User: The target is a GYD domain-containing protein, and the binder is an antibody Fv.

Target sequence: MPAYITLINFTDQGARTIKGSPDRFEAFKTAAESKGVTVKSVHWTLGAYDLVLVTEGPEDALMTLSLQTASLGNVRTQTLRGFTVTEMRKLLAGLP

Starting binder: VH: QITLKESGPTLVKPTQTLTLTCTVSGFSIDGAGVHWIRQPPGKALEWLGVIFGTGHKRYNAAFMSRLTITKDNSKNQVVLTMNNMDPVDTATYYCARDLFLQGLIAYWGQGTLVTVSS VL: DIQMTQSPSSLSASVGDRVTITCKASQDIAQAVAWYQQKPGKAPKLLIYDANKRQTGVPDRFSGSGYGTDFTFTISSLQPEDIATYFCQQNLLYPRTFGQGTKLEIK

A model of the two together, with the target as the first chain:
Amino acid sequence: MPAYITLINFTDQGARTIKGSPDRFEAFKTAAESKGVTVKSVHWTLGAYDLVLVTEGPEDALMTLSLQTASLGNVRTQTLRGFTVTEMRKLLAGLP
Amino acid sequence: QITLKESGPTLVKPTQTLTLTCTVSGFSIDGAGVHWIRQPPGKALEWLGVIFGTGHKRYNAAFMSRLTITKDNSKNQVVLTMNNMDPVDTATYYCARDLFLQGLIAYWGQGTLVTVSS
Amino acid sequence: DIQMTQSPSSLSASVGDRVTITCKASQDIAQAVAWYQQKPGKAPKLLIYDANKRQTGVPDRFSGSGYGTDFTFTISSLQPEDIATYFCQQNLLYPRTFGQGTKLEIK
Repeated sequence: MPAYITLINFTDQGARTIKGSPDRFEAFKTAAESKGVTVKSVHWTLGAYDLVLVTEGPEDALMTLSLQTASLGNVRTQTLRGFTVTEMRKLLAGLP
Repeated sequence: QITLKESGPTLVKPTQTLTLTCTVSGFSIDGAGVHWIRQPPGKALEWLGVIFGTGHKRYNAAFMSRLTITKDNSKNQVVLTMNNMDPVDTATYYCARDLFLQGLIAYWGQGTLVTVSS
Repeated sequence: DIQMTQSPSSLSASVGDRVTITCKASQDIAQAVAWYQQKPGKAPKLLIYDANKRQTGVPDRFSGSGYGTDFTFTISSLQPEDIATYFCQQNLLYPRTFGQGTKLEIK
């Protein structure tokens, strides 16, 4: 299953309602797993981002969850499609 | 179509344990949170707790010492257990499903009146 | 816990009237309020969420507004079938908490 790293910042609304963030994550996790997206890790972070999420699952499910999450107005996200060492070795074997 | 139905005893004596079962259809309890809410006669709704599809639970601190929520995914059932019942616990008890991603209580069962008296 | 204070506790109005019910949260909840209708002997029904969004199948005469601590629920033109008790609920933190309700009657 493809892996994704999602870098998250709270919107003004999300920050005003920060105490609800862990419970919002649990609702997200419930929804994600029902669609075949596994949550591998979650961390609230210091620095440029507020939250980092690692998931694995079907791309169309991830895209749908991302759109639905954005519509709630609490977070703004940037998602990176990740490749493991094993996957990278396979891709690099195809290079001339 | 999403349905939830509460079942269990309608009369409980003080100090006894209440056990209510919420049987759901039209969705899997793996995919949504199921909440328990009660309404004492003529009074406001009181949220008791939730069990999420993951099995994670949150309880209202006012009831936490005597409240347990469990689920059986194979039967699509959620069970409320409340120890040491008192006449002030007389209420209509509802189970309800939240909305996807929001934790917003949206679909309610019909409710069951539980009377606590001698 | 977040307290939701609802007013009025009861209201009598005529068919066609504009009805307004208010809720005040004890702390800033941004948009995280829902409004429910409960008809006699029935379970609550979700009408409005996120302060101003109508649930699917809810008639246009029902609307909501507000942000922060002060929220308003409006029925633009009261219909006979709107006899019910209406509740606000905060959807930010657990425990979820409800206003005490507004009983709406037709004159």

Where is the site?

Expert: It is a helical surface, spanning target residues from Q13 to K35 and from L65 to L72. Binder residues are labelled heavy or light and numbered sequentially along each chain. All structures and outcomes here are computed predictions, plausible but unconfirmed by measurement.

User: Suppose heavy T54N and light L93V are present. Is this a poorer binder?

Expert: Yes, it is predicted to be far poorer. Heavy T54 in CDR-H2 hydrogen-bonds to target E26 and rests against K29, while light L93 in CDR-L3 lies against target K19. The variant cannot be placed reliably on the target, and either substitution could be responsible. The starting design remains the baseline, the best so far, on which each variant is built.

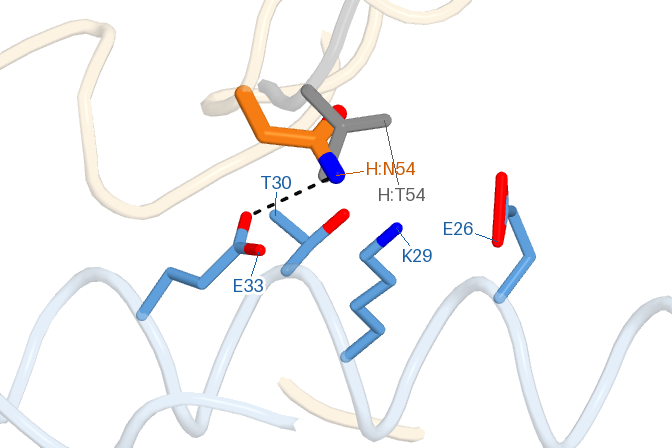
Heavy T54N near target E26, K29, T30 and E33, with the old side chain gray, the new one orange and target residues blue. Throughout, dashed lines are the polar contacts of just the one model drawn; only those that persist from model to model count as bonds in the text.

User: Following light L93F alone, how does binding compare with the baseline?

Expert: It is predicted to be far worse. Leucine meets target K19, whereas phenylalanine leaves no dependable pose. Both are hydrophobic, so the ring's shape may be the problem.

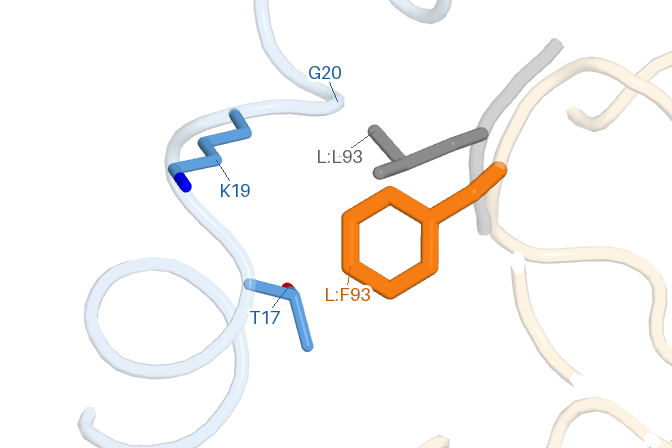
Light L93F beside target T17, K19 and G20.

User: So if I introduce heavy A32Y, does binding go down?

Expert: No, predicted binding rises sharply, and this becomes the baseline. Both side chains only graze target T30 from CDR-H1. However, heavy F52 and T54 now settle against T30, while light Q31 loses its hydrogen bond to target Q13. Tyrosine may help indirectly by positioning the neighbouring loop, since its own contacts do not explain the gain.

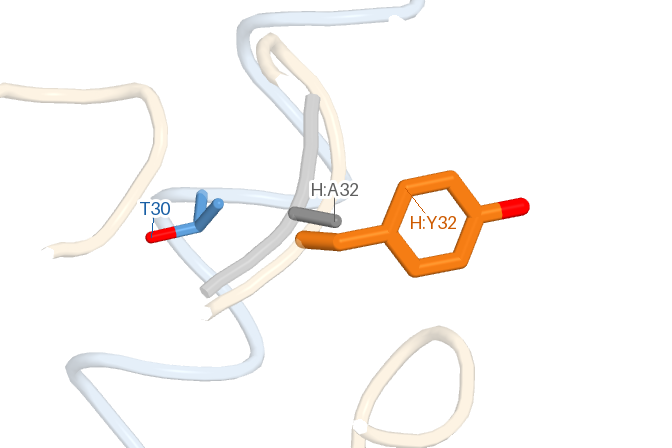
Heavy A32Y beside target T30.

User: Suppose I add heavy H56K and light Y94H. Does the binder get weaker?

Expert: Yes, it is modelled as weaker. Heavy 56 in CDR-H2 still meets target E26, and light 94 in CDR-L3 still meets target D23, but neither forms a salt bridge with its acidic partner. Heavy F52 also loses contact with target T30, which may contribute.

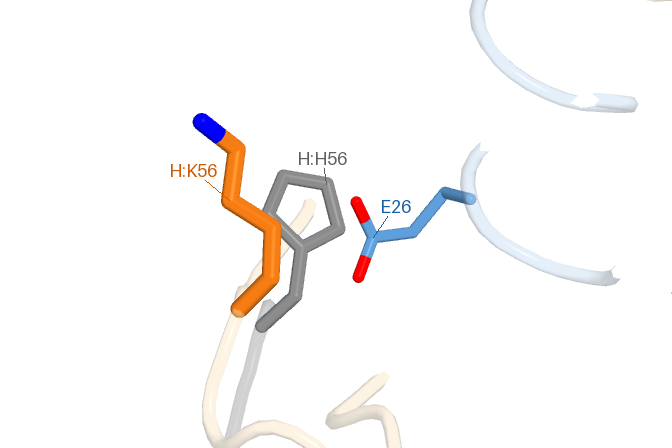
Heavy H56K beside target E26.

User: How does heavy D30R compare with the baseline?

Expert: It is expected to bind comparably, and is not kept. Either side chain only brushes target T30 and S34, so this CDR-H1 position seems too peripheral for a charge reversal to matter.

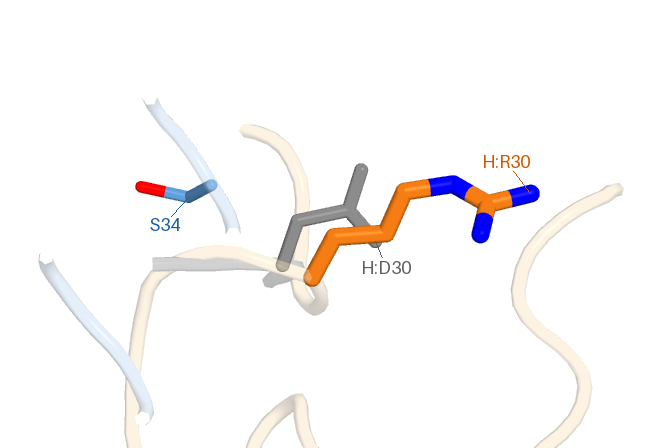
Heavy D30R near target S34.

User: If I introduce heavy G31S and light D28W, does binding drop?

Expert: Yes, predicted binding drops. In CDR-L1, light D28 forms a salt bridge with target R16, which tryptophan trades for packing across Q13, R16 and T17. Heavy 31 in CDR-H1 stays at the fringe, near target T30 and S34. Among other shifts, light Y67 leaves target R16 and heavy F52 leaves target T30. The new packing may not repay these losses.

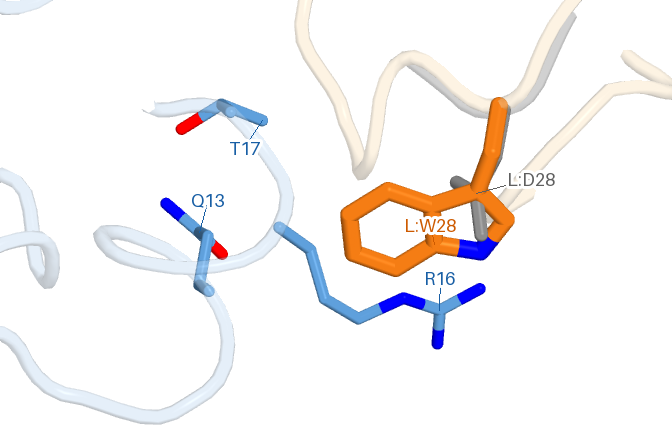
Light D28W near target Q13, R16 and T17, with the old binder laid onto the new pose.

User: Suppose the variant carries heavy G31Q and F100L. Is it a poorer binder?

Expert: Yes, a much poorer one in the prediction. Heavy F100 in CDR-H3 reaches target A31, K35, L65 and Q68, while the smaller leucine meets only T30 and A31. Heavy Q31 now presses on target S34. Lost aromatic reach is a plausible cost, but the pair does not separate the two effects.

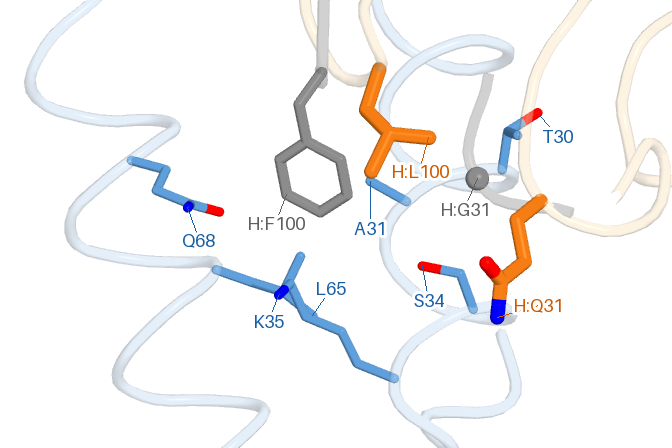
Heavy F100L and G31Q among target T30, A31, S34, K35, L65 and Q68.

User: Following heavy T54R and light L92R, how does the binder fare?

Expert: Its computed binding is far worse than the baseline's. Heavy T54 lies against target K29 and T30, and light L92 in CDR-L3 against target T17. With both arginines, no reliable arrangement emerges. A long, charged side chain may fit poorly at either spot, particularly beside the positive K29.

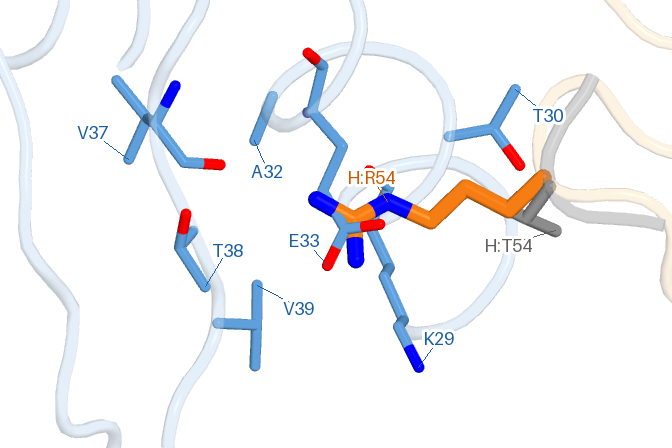
Heavy T54R near target K29, T30 and E33, with the variant laid onto the earlier design's pose.

User: If I make heavy Y32T and light Q31N, does binding fall?

Expert: Yes, it is predicted to fall steeply. Shortening light Q31 in CDR-L1 reduces its packing with target Q13 to a glancing touch. Heavy 32 still skims target T30, but threonine may lack the indirect support that tyrosine seems to give.

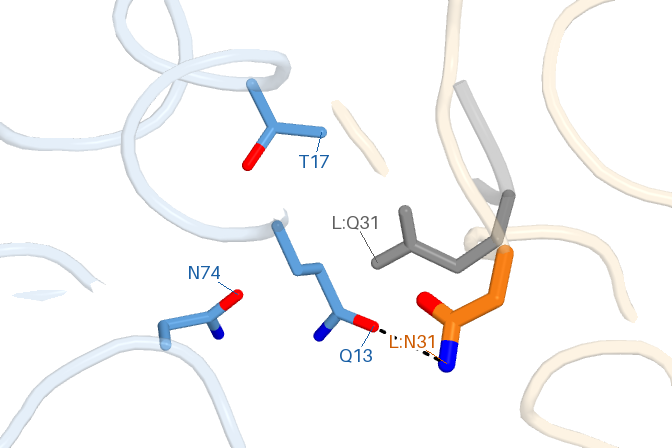
Light Q31N near target Q13, T17 and N74.

User: Suppose heavy F100Y and L101F are present. Is binding poorer?

Expert: Yes, far poorer as modelled. Heavy Y100 gains a hydrogen bond to target Q68 but gives up K35 and L65. Heavy L101 nestles against target F28, A31 and Q68, and phenylalanine adds L65 and L72. Extra contacts need not mean a better fit, and the enlarged pair may strain CDR-H3.

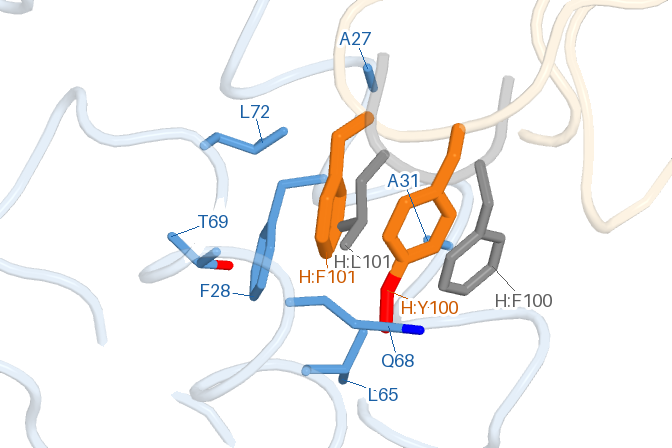
Heavy L101F and F100Y among target F28, A31, L65, Q68 and L72.

User: After heavy Q102Y and light L93Q, how does binding compare?

Expert: It is predicted to be much worse. In the baseline, heavy Q102 in CDR-H3 touches target L72 and light L93 touches target K19, but the variant has no trustworthy pose. Added bulk at the former or lost hydrophobicity at the latter could be the cause.

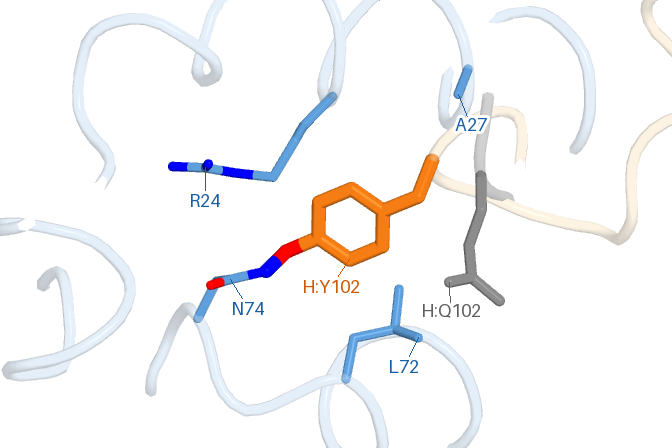
Heavy Q102Y near target R24, A27, L72 and N74.

User: So if I introduce heavy G31Q alone, does binding go down?

Expert: Yes, predicted binding drops a long way. Glycine skims target T30, A31 and S34, while glutamine leans on S34. That contact does not explain the loss, though the loop may need glycine's small size or backbone freedom. This substitution could therefore account for the earlier result with heavy F100L.

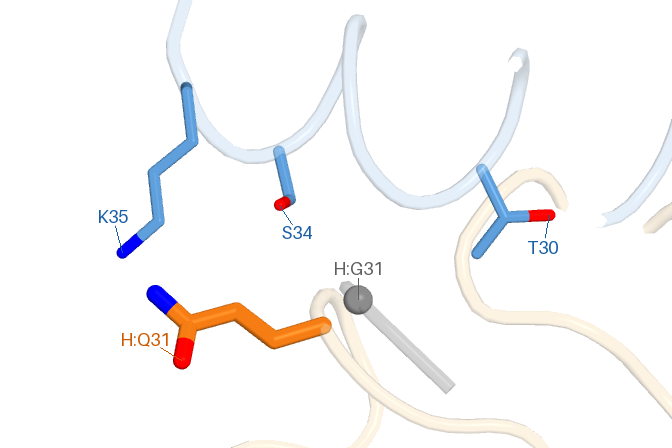
Heavy G31Q near target T30, S34 and K35.

User: Suppose I use heavy G53V and L101K. Is the binder weaker?

Expert: Yes, it is expected to be far weaker, and its placement is uncertain. Heavy G53 in CDR-H2 hardly reaches target T30, whereas heavy L101 occupies the largely nonpolar patch around target F28. Burying a charge there is probably costly, although valine may also disturb its own loop.

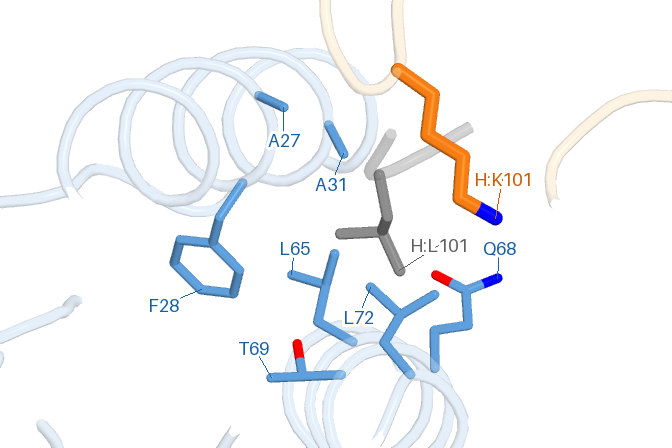
Heavy L101K among target F28, A31, L65, Q68 and L72.

User: With only heavy L101V, how does the variant compare?

Expert: Its modelled binding is far worse, with no convincing pose. Valine is hydrophobic but shorter and branched nearer the backbone, so it may not reach target F28, A31 and Q68 as leucine does.

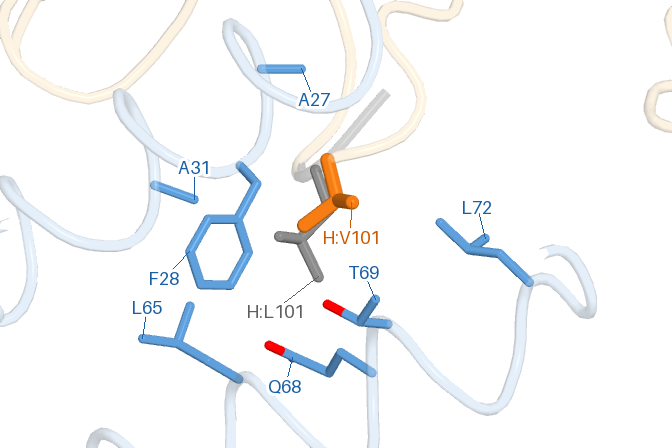
Heavy L101V among target F28, A31, L65, Q68 and L72.

User: If I introduce heavy F52Y and G103P, does binding decline?

Expert: No, it is predicted to improve, and both join heavy Y32 in the baseline. In CDR-H2, heavy 52 extends its contact from target T30 to E26 and A27 as well. In CDR-H3, heavy G103 scarcely meets target A27, while proline sits against R24 and A27 and may stiffen the loop. Either substitution could supply the gain, which comes despite light D28 losing its salt bridge to target R16.

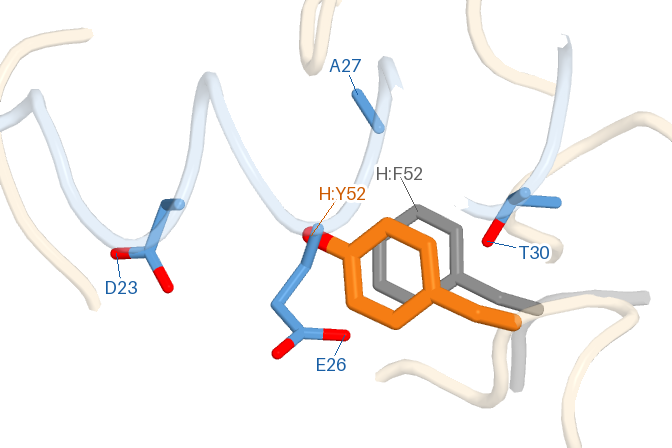
Heavy F52Y near target D23, E26, A27 and T30.

User: Suppose heavy Y52M and light Y94R are present. Is this a poorer binder?

Expert: No, it is predicted to be about as good, and the baseline stands. Methionine keeps target T30 but loses E26 and A27. Light R94 retains tyrosine's contact with target D23 and adds a salt bridge, and light R96 now pairs with D23 too. Charge pairing may offset the lost packing.

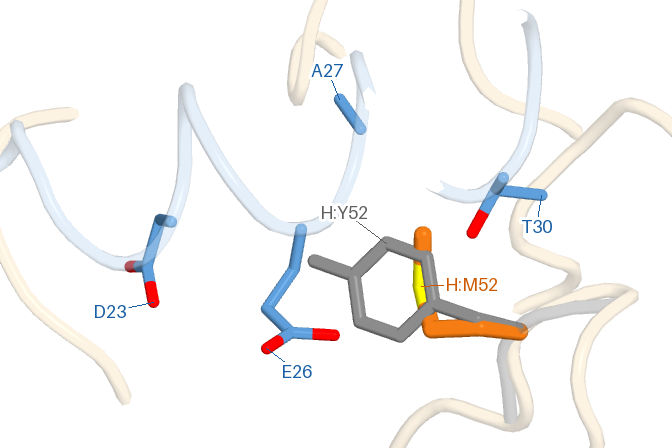
Heavy Y52M near target D23, E26, A27 and T30.

User: Following heavy G31L and F100L, how does binding compare?

Expert: It is computed to be far worse. Heavy L31 presses against target A31, S34 and K35, where glycine makes little contact, while heavy L100 loses K35 and L65 and only brushes A31 and Q68. Bulk at heavy 31 may crowd CDR-H3 away from its patch.

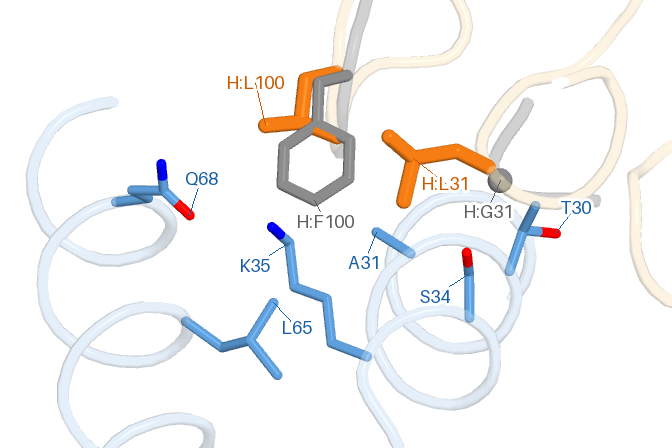
Heavy F100L and G31L among target A31, S34, K35, L65 and Q68.

User: If I introduce heavy G53Y and light L93T, does binding go down?

Expert: Yes, predicted binding drops. Heavy 53 still grazes target T30, light 93 still meets target K19, and light L92 now meets K19 too. These contacts leave the decline unexplained.

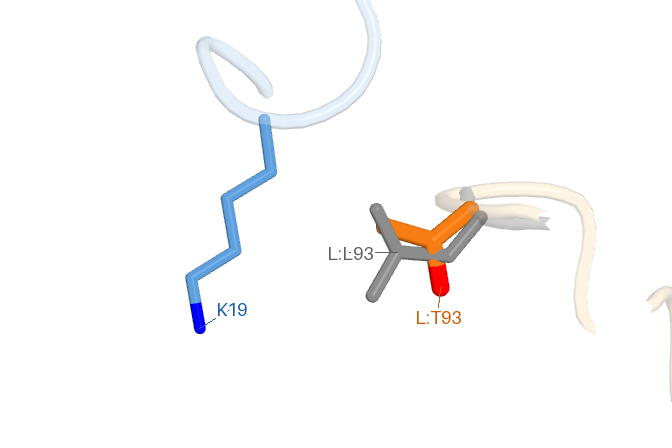
Light L93T beside target K19.

User: Which design ranks highest overall?

Expert: The one with heavy A32Y, F52Y and G103P, which is predicted to bind far better than the start, with a confidently modelled interface.

Its sequence: VH: QITLKESGPTLVKPTQTLTLTCTVSGFSIDGYGVHWIRQPPGKALEWLGVIYGTGHKRYNAAFMSRLTITKDNSKNQVVLTMNNMDPVDTATYYCARDLFLQPLIAYWGQGTLVTVSS VL: DIQMTQSPSSLSASVGDRVTITCKASQDIAQAVAWYQQKPGKAPKLLIYDANKRQTGVPDRFSGSGYGTDFTFTISSLQPEDIATYFCQQNLLYPRTFGQGTKLEIK

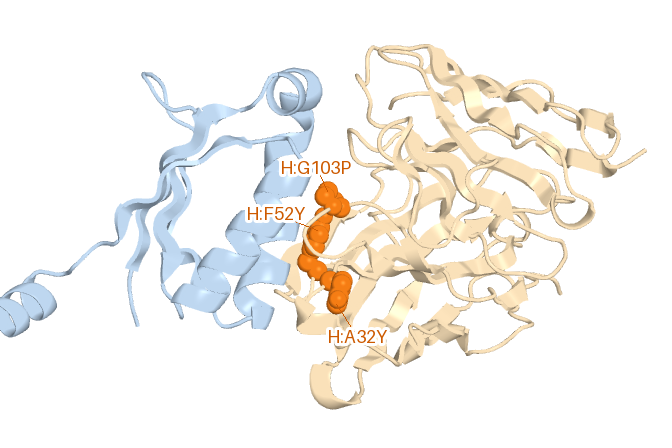
The whole final complex, with the target pale blue, the binder pale orange and side chains that differ from the start as orange spheres.

User: What does this target want from a binder?

Expert: The predictions favor a closely fitted hydrophobic core, with heavy F100 and L101 against target F28, A31, L65 and Q68, and heavy Q102 beside target L72. They favor tyrosine at heavy 32, the clearest individual gain, and heavy Y52 together with P103 along the helical face from target R24 to T30.

Around that core, they favor a compact heavy T54 by target K29 and leucines at light 92 and 93 by target T17 and K19. Heavy R58 supplies a positive partner for target D23, while the charge at heavy 30 seems to matter little.

They disfavor replacing glycine at heavy 31, shortening heavy L101 to valine, and putting phenylalanine at light 93. Lysine at heavy 101, arginine at heavy 54 or light 92, and replacements for heavy F100 also look risky, though that evidence comes only from paired substitutions.